Researcher: The target is RNA-binding protein 25: MGHHHHHHMKRKHIKSLIEKIPTAKPELFAYPLDWSIVDSILMERRIRPWINKKIIEYIGEEEATLVDFVCSKVMAHSSPQSILDDVAMVLDEEAEVFIVKMWRLLIYETEAKKIGLVK

The starting binder is a nanobody: QVQLVESGGGLVQVGGSLRLSCVVSGSDFEYSGVGWYRQAPGKRREMVADIWSVVSIDYAGSVKGRFTISRDNAKKTSYLQMNNVKPEDTGVYYCRLFGRRSYWGQGTQVTVSS

Here is the predicted structure of the unmutated complex.
Amino acid sequence: MGHHHHHHMKRKHIKSLIEKIPTAKPELFAYPLDWSIVDSILMERRIRPWINKKIIEYIGEEEATLVDFVCSKVMAHSSPQSILDDVAMVLDEEAEVFIVKMWRLLIYETEAKKIGLVK
Amino acid sequence: QVQLVESGGGLVQVGGSLRLSCVVSGSDFEYSGVGWYRQAPGKRREMVADIWSVVSIDYAGSVKGRFTISRDNAKKTSYLQMNNVKPEDTGVYYCRLFGRRSYWGQGTQVTVSS
Repeated sequence: MGHHHHHHMKRKHIKSLIEKIPTAKPELFAYPLDWSIVDSILMERRIRPWINKKIIEYIGEEEATLVDFVCSKVMAHSSPQSILDDVAMVLDEEAEVFIVKMWRLLIYETEAKKIGLVK
Repeated sequence: QVQLVESGGGLVQVGGSLRLSCVVSGSDFEYSGVGWYRQAPGKRREMVADIWSVVSIDYAGSVKGRFTISRDNAKKTSYLQMNNVKPEDTGVYYCRLFGRRSYWGQGTQVTVSS
């Protein structure tokens, strides 16, 4: 009965994936992100909505120009430190937390897609 | 079209526990972020928690350590486990889906009594 209900390999892959994503900024920003998986579909479905929500939380209102800017920098394969430096001009002290969280999301989404955990 | 249905609300004693559920239909749930918000009488609606992935989870400071948000993409459901509830947790709890558009449920009442 238990063999019919679950795929233990997926749970092991999720745990393994979480454990390999760095928690400290230097290691996180140095992670070899698979840019070939960061396409317009991933950006529009997952990343852009997250960015929009976070910017609303930090600024208190929608700011489409800033959202578009961040999305374009990601699609241009910009370094996370470069993006951080640029958004700090608007977000000040929240910029680092924002980019750190964005990079954790990017790493998770690309690695999860590579192993079939997400579509 | 997209529907979010919250359930699990009700009366709970201070220090008790309650589990809220939000079932989503008519959407690409697995690609969306999902969150829980609450509104007490006379107050603005506030974020309680949201989850985008197992590594992208945020909590309001007032509930951190007491509440746990989770999601089951196969069931298109998000859960909010509320532990050690306090009177200030009383309010209407709303599920929200973040995608290309944002969608809200109709809410479920949570009342914490002494």

Where do they meet?

Modeller: On a mostly helical surface. Numbering each chain sequentially, without an antibody scheme, the binder's CDR1 meets target R45 and R46. CDR2 covers target P49, W50 and K53 and reaches a hydrophobic patch around I14, I18 and Y108, while CDR3 touches K53. All structures and outcomes here are computed predictions, untested by experiment.

Researcher: Is binding diminished in the binder's V54Y variant?

Modeller: Yes, it is predicted to be diminished. In CDR2, valine rests against target I14, I18 and Y108. Tyrosine keeps both isoleucines but loses Y108, suggesting that its long ring fits the patch less well. The starting nanobody remains the working design.

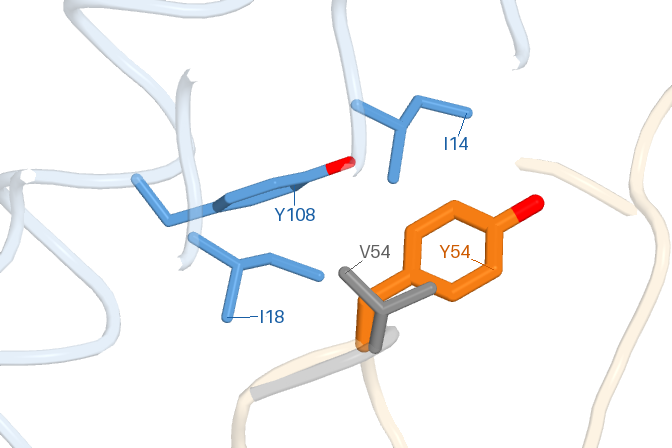
V54Y beside target I14, I18 and Y108, with the old side chain gray, the new one orange and target residues blue. Only one of the repeated predictions is pictured each time, with dashes for its possible hydrogen bonds; some don't hold up in repeat predictions, and the text doesn't count them.

Researcher: What does S56A do to affinity?

Modeller: Nothing meaningful; predicted affinity holds steady. This CDR2 serine grazes target L105, and alanine only brushes L105 and W50. The hydroxyl seems dispensable, and the working design stays as it is.

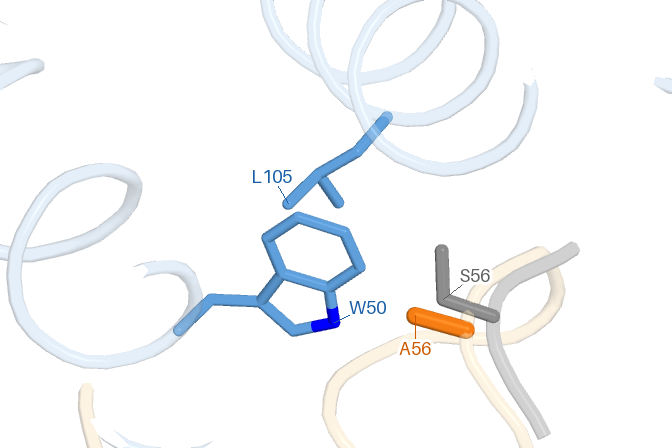
S56A beside target W50 and L105.

Researcher: Would a candidate with E30S, Y31F and D58A bind weaker than the working design, or stronger?

Modeller: Far weaker, the predictions say, so it is dropped. Binder E30 and Y31 make backbone hydrogen bonds with target R46, Y31 also bonds to target R45, and binder D58 pairs with target K54 and K101. The candidate cannot be placed reliably. Removing two acids and a hydroxyl near basic residues may be costly, but the effects are inseparable.

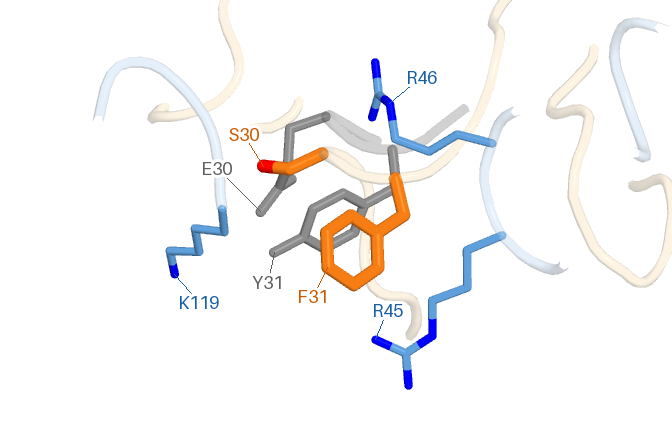
Y31F and E30S with target R45, R46 and K119.

Researcher: Does G99W hurt binding?

Modeller: Yes, it hurts predicted binding badly. The CDR3 glycine just skims target P49, and with tryptophan no dependable complex emerges. The loop may need glycine's small size or flexibility, and glycine stays.

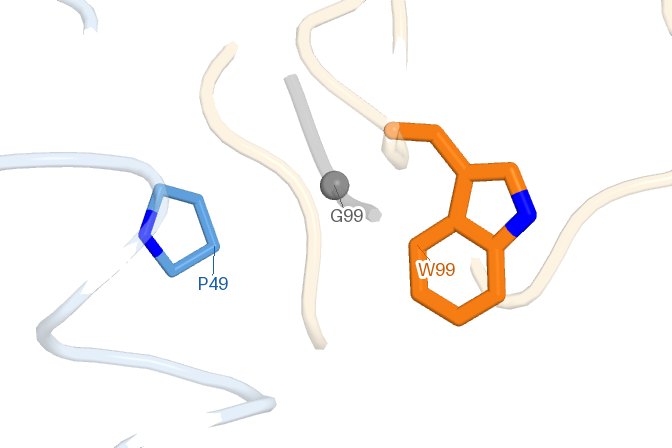
G99W beside target P49.

Researcher: Is binding diminished with D50E?

Modeller: No, it is predicted to be about the same, and the swap is not kept. Either acid at this CDR2 position forms a salt bridge with target K53 while lying near the like-charged target E57. Glutamate loses the packing against K53. Elsewhere, binder S56 gains a hydrogen bond to target W50, but binder R96 nears the positive K53, so gains and costs may cancel.

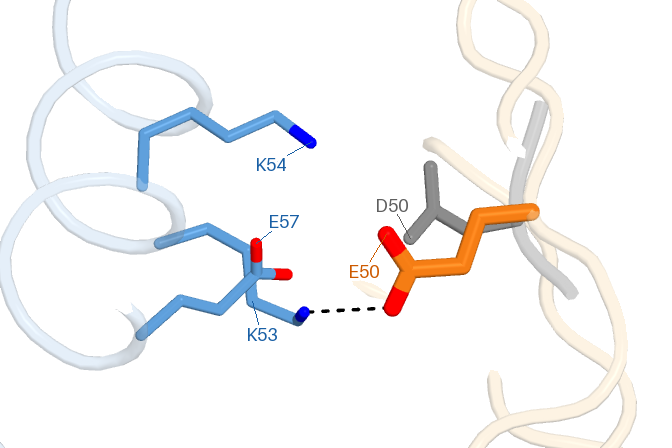
D50E with target K53, K54 and E57.

Researcher: What do W52F, S56A and D58E together do to affinity?

Modeller: They raise predicted affinity, making this the working design. All lie in CDR2. Phenylalanine keeps the backbone bond with target R46 and the packing against P49 and W50, trading contact with K53 for R46. Binder E58 retains both lysine salt bridges, A56 makes only glancing contact, and V55 gains target L105. S56A was neutral alone, which hints at the other swaps without singling one out.

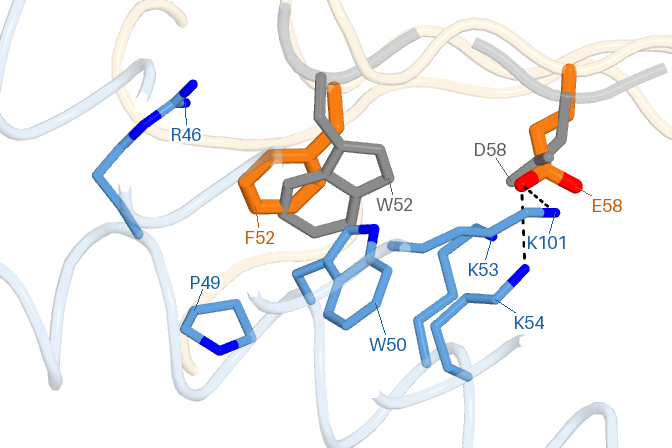
W52F and D58E with target R46, P49, W50, K53, K54 and K101.

Researcher: Would R100P bind weaker than that design, or stronger?

Modeller: Stronger, by prediction, and it is carried forward. The CDR3 arginine hardly reaches target E44 and P49, whereas proline settles against E44. Binder D28 gains a salt bridge with target R45, binder F52 reaches target K53, and binder S53 exchanges packing on target Y108 for a hydrogen bond to E109. Proline's rigidity may help seat the whole nanobody.

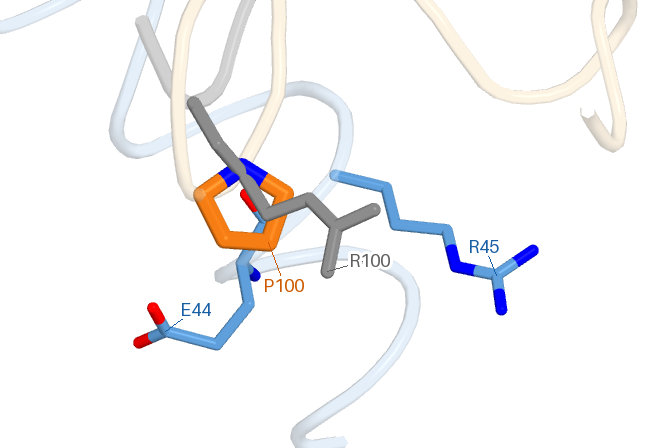
R100P beside target E44 and R45.

Researcher: Does combining V55L, E58Y and F98Y hurt binding?

Modeller: Yes, modelled binding suffers, and none is kept. In CDR2, L55 adds contact with target R104, while Y58 gives up two salt bridges to lie against target W50 and K54 and hydrogen-bond to W50. In CDR3, Y98 adds target P49 and a hydrogen bond to K53. Binder D28 also loses its bridge to target R45, so lost charge pairs may outweigh the added packing.

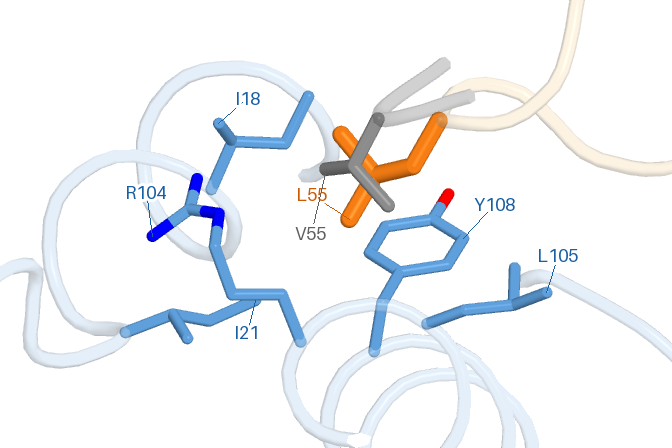
V55L among target I18, I21, R104, L105 and Y108.

Researcher: Is binding diminished in the V54I candidate?

Modeller: Yes, diminished in the predictions, so valine stays. Isoleucine keeps target I18 and Y108 but loses I14. Binder V55 also loses target I18, and binder S53 trades its bond with target E109 for packing on Y108. One extra carbon seems enough to shift this loop.

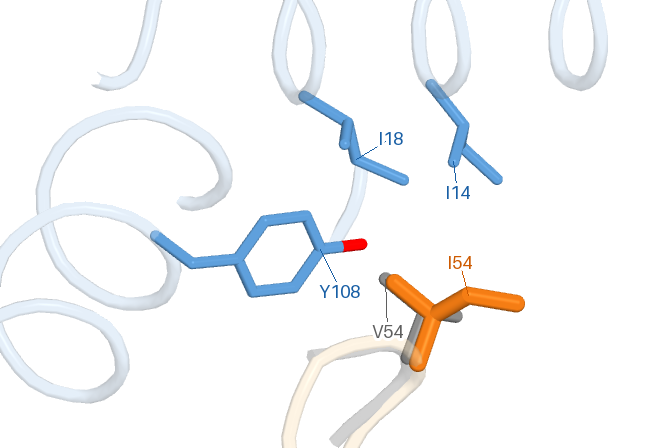
V54I beside target I14, I18 and Y108.

Researcher: What does S53Q do to affinity?

Modeller: It lowers predicted affinity and is set aside. Glutamine preserves this CDR2 serine's hydrogen bond to target E109 and adds packing against L105 and Y108. However, binder F52 loses its backbone bond with target R46, and binder P100 leaves target E44. The longer side chain may displace its neighbours.

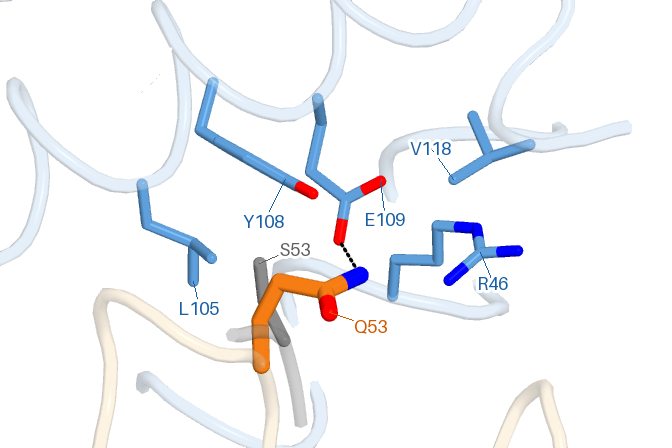
S53Q with target R46, L105, Y108 and E109.

Researcher: Would D28R, Y31I and D50N together make binding weaker or stronger?

Modeller: Much weaker, according to the predictions, so the working design stands. Its D28 and D50 pair with target R45 and K53, respectively, and its Y31 lies against target R45 and K119. The candidate has no trustworthy bound arrangement. An arginine facing R45 could be repelled, though any of the swaps might contribute.

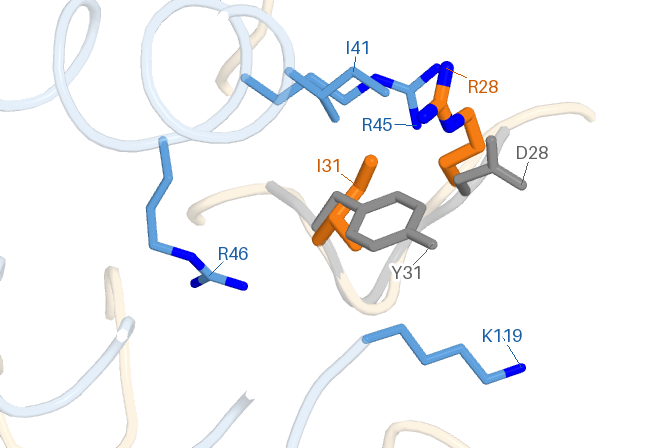
Y31I and D28R laid onto the earlier design's pose, with target I41, R45, R46 and K119.

Researcher: Do Y31D, F52W and S53G hurt binding?

Modeller: Yes, predicted binding falls steeply, and they are discarded. Binder D31 forms salt bridges with target R45 and R46 but lacks tyrosine's packing on R45 and K119. Tryptophan keeps phenylalanine's packing partners, while glycine loses serine's bond to target E109. Binder positions 30, 31 and 52 all lose their backbone bonds with target R46, which the new charge pairs apparently cannot replace.

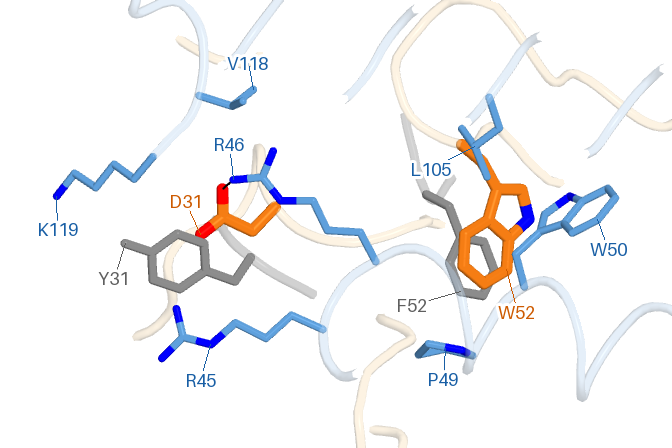
F52W and Y31D with target R45, R46, P49, W50 and K119.

Researcher: Is binding diminished with F52L, V55Y and G99Y?

Modeller: Yes, it is predicted to be greatly diminished, so none carries forward. Binder Y55 adds packing on target I21 and R104 and hydrogen bonds to R104 and the I18 backbone, while binder Y99 leans on target E44 and R45. But leucine loses target P49 and the backbone bond with R46, and binder D28 and E30 lose their arginine partners. Gains on the hydrophobic patch may not repay losses around the arginines.

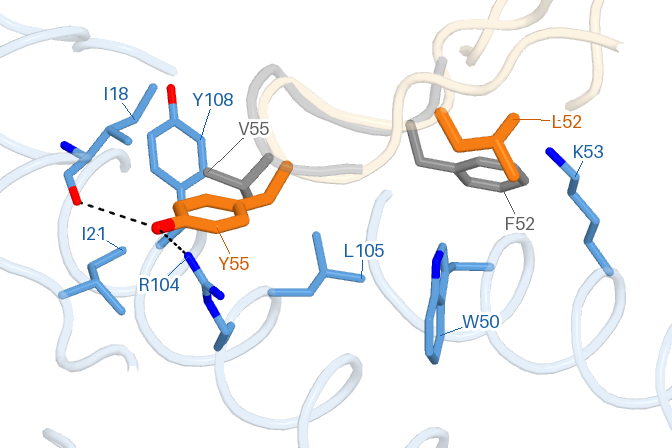
V55Y and F52L with target I18, I21, W50, K53, R104 and Y108.

Researcher: What does D50G do to affinity?

Modeller: It raises predicted affinity and joins the working design. Glycine has no lasting target contact, giving up the salt bridge with target K53 but escaping E57's negative charge. In CDR1, S32 now packs against and hydrogen-bonds to target R45, and binder G33 bonds to that arginine backbone to backbone. Binder V54 loses target I18, and binder E58 loses target K101. Removing the aspartate may relieve repulsion and let CDR1 settle closer, which glutamate would not allow.

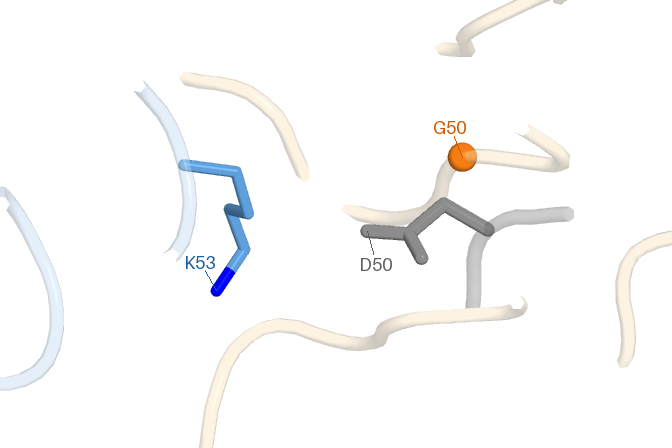
D50G beside target K53.

Researcher: Would the V54G candidate bind weaker or stronger?

Modeller: Far weaker is the prediction, so valine remains. It still rests against target Y108, and with glycine the binder's placement becomes uncertain. Since tyrosine and isoleucine also fare worse, this position seems to need a compact hydrophobic side chain.

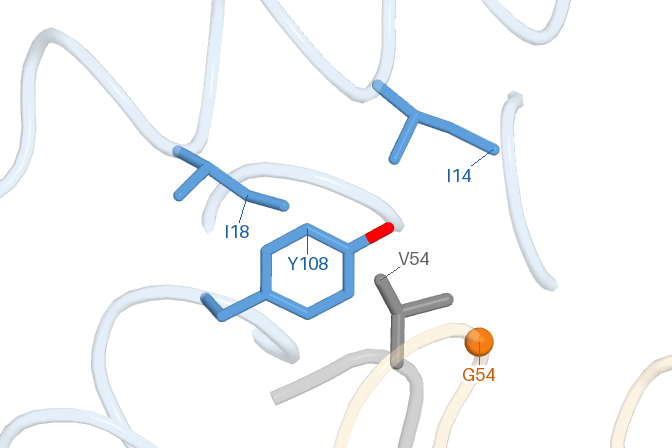
V54G laid onto the earlier design's pose, with target I14, I18 and Y108.

Researcher: Does G33D hurt binding?

Modeller: Yes, severely in the predictions, and it is rejected. This CDR1 glycine hydrogen-bonds to the backbone of target R45, while aspartate yields no convincing complex. So close an approach may leave no room for a side chain, even an acid near arginines.

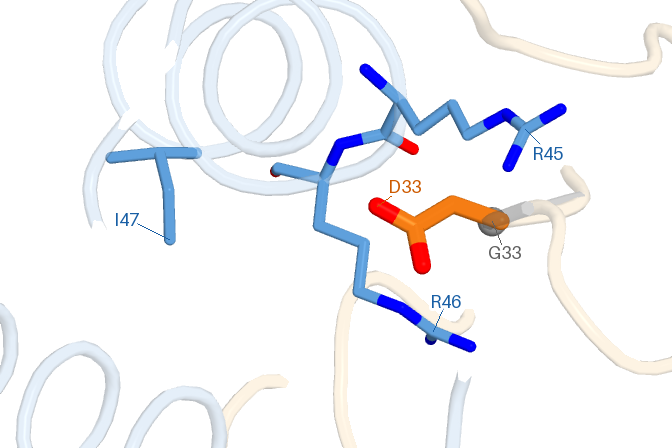
G33D laid onto the earlier design's pose, with target R45, R46 and I47.

Researcher: Is binding diminished with G99N?

Modeller: Yes, computed binding is diminished, and glycine is retained. In the working design, G99 now makes a backbone-to-backbone hydrogen bond with target E44. Asparagine loses it and merely brushes E44 and R45. As with the aromatic swaps here, a side chain may disturb the loop's shape.

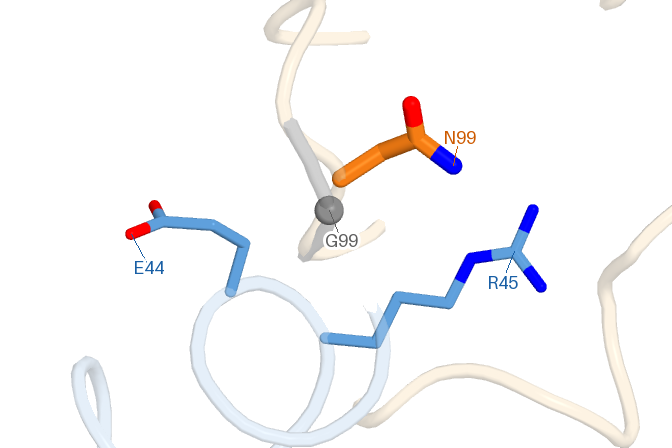
G99N beside target E44 and R45.

Researcher: What does F52Y do to affinity?

Modeller: It sharply lowers predicted affinity, so phenylalanine stays. That residue lies against target P49, W50 and K53 and has a backbone bond with R46. Tyrosine gives no reliable pose, so its contacts cannot explain the drop. Since the starting design accommodates tryptophan, the trouble may be burying a hydroxyl more than bulk alone.

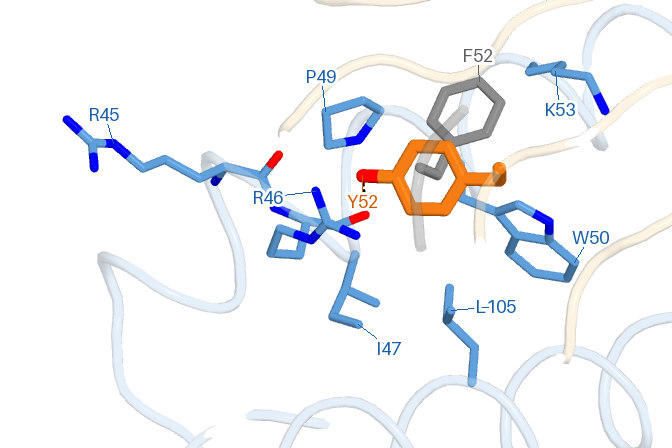
F52Y with target R46, P49, W50, K53 and L105.

Researcher: Which design comes out best overall?

Modeller: The one carrying D50G, W52F, S56A, D58E and R100P. It is predicted to bind far better than the start, with a confidently modelled interface.

Its sequence is: QVQLVESGGGLVQVGGSLRLSCVVSGSDFEYSGVGWYRQAPGKRREMVAGIFSVVAIEYAGSVKGRFTISRDNAKKTSYLQMNNVKPEDTGVYYCRLFGPRSYWGQGTQVTVSS

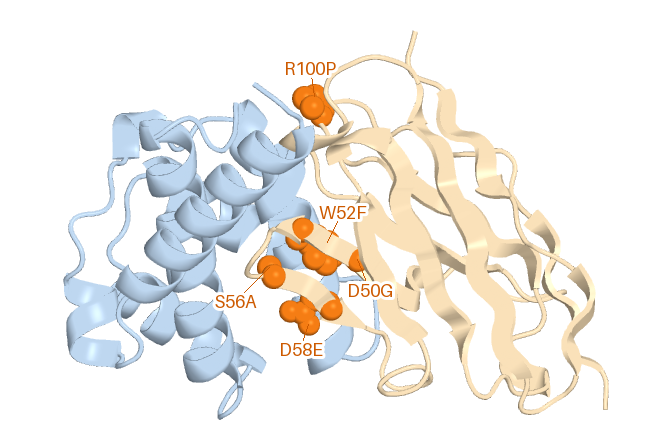
The final complex, with the target pale blue, the binder pale orange and side chains that differ from the start as orange spheres.

Researcher: What does this target want from a binder?

Modeller: The predictions favor close backbone contact along target E44, R45 and R46, supplied by binder positions 30, 31, 33, 52 and 99. Glycine suits binder positions 33 and 99, and proline suits 100. Binder D28 and S32 engage target R45, while binder Y31 rests on target V118 and K119, though no single swap isolates those three.

In CDR2, they favor phenylalanine at 52 against target P49, W50 and K53, a small hydrogen-bonding serine at 53 for target E109, and valine at 54 for target Y108. Binder V55 and A56 add compact hydrophobic contact, and E58 pairs with target K54. At binder position 50, glycine does better than an acid caught between opposite charges.

They argue against enlarging the glycines at 33 and 99, resizing valine 54, lengthening serine 53 or adding a hydroxyl to phenylalanine 52. Extra packing or salt bridges are not expected to help when they cost the binder its hold on the target's two arginines.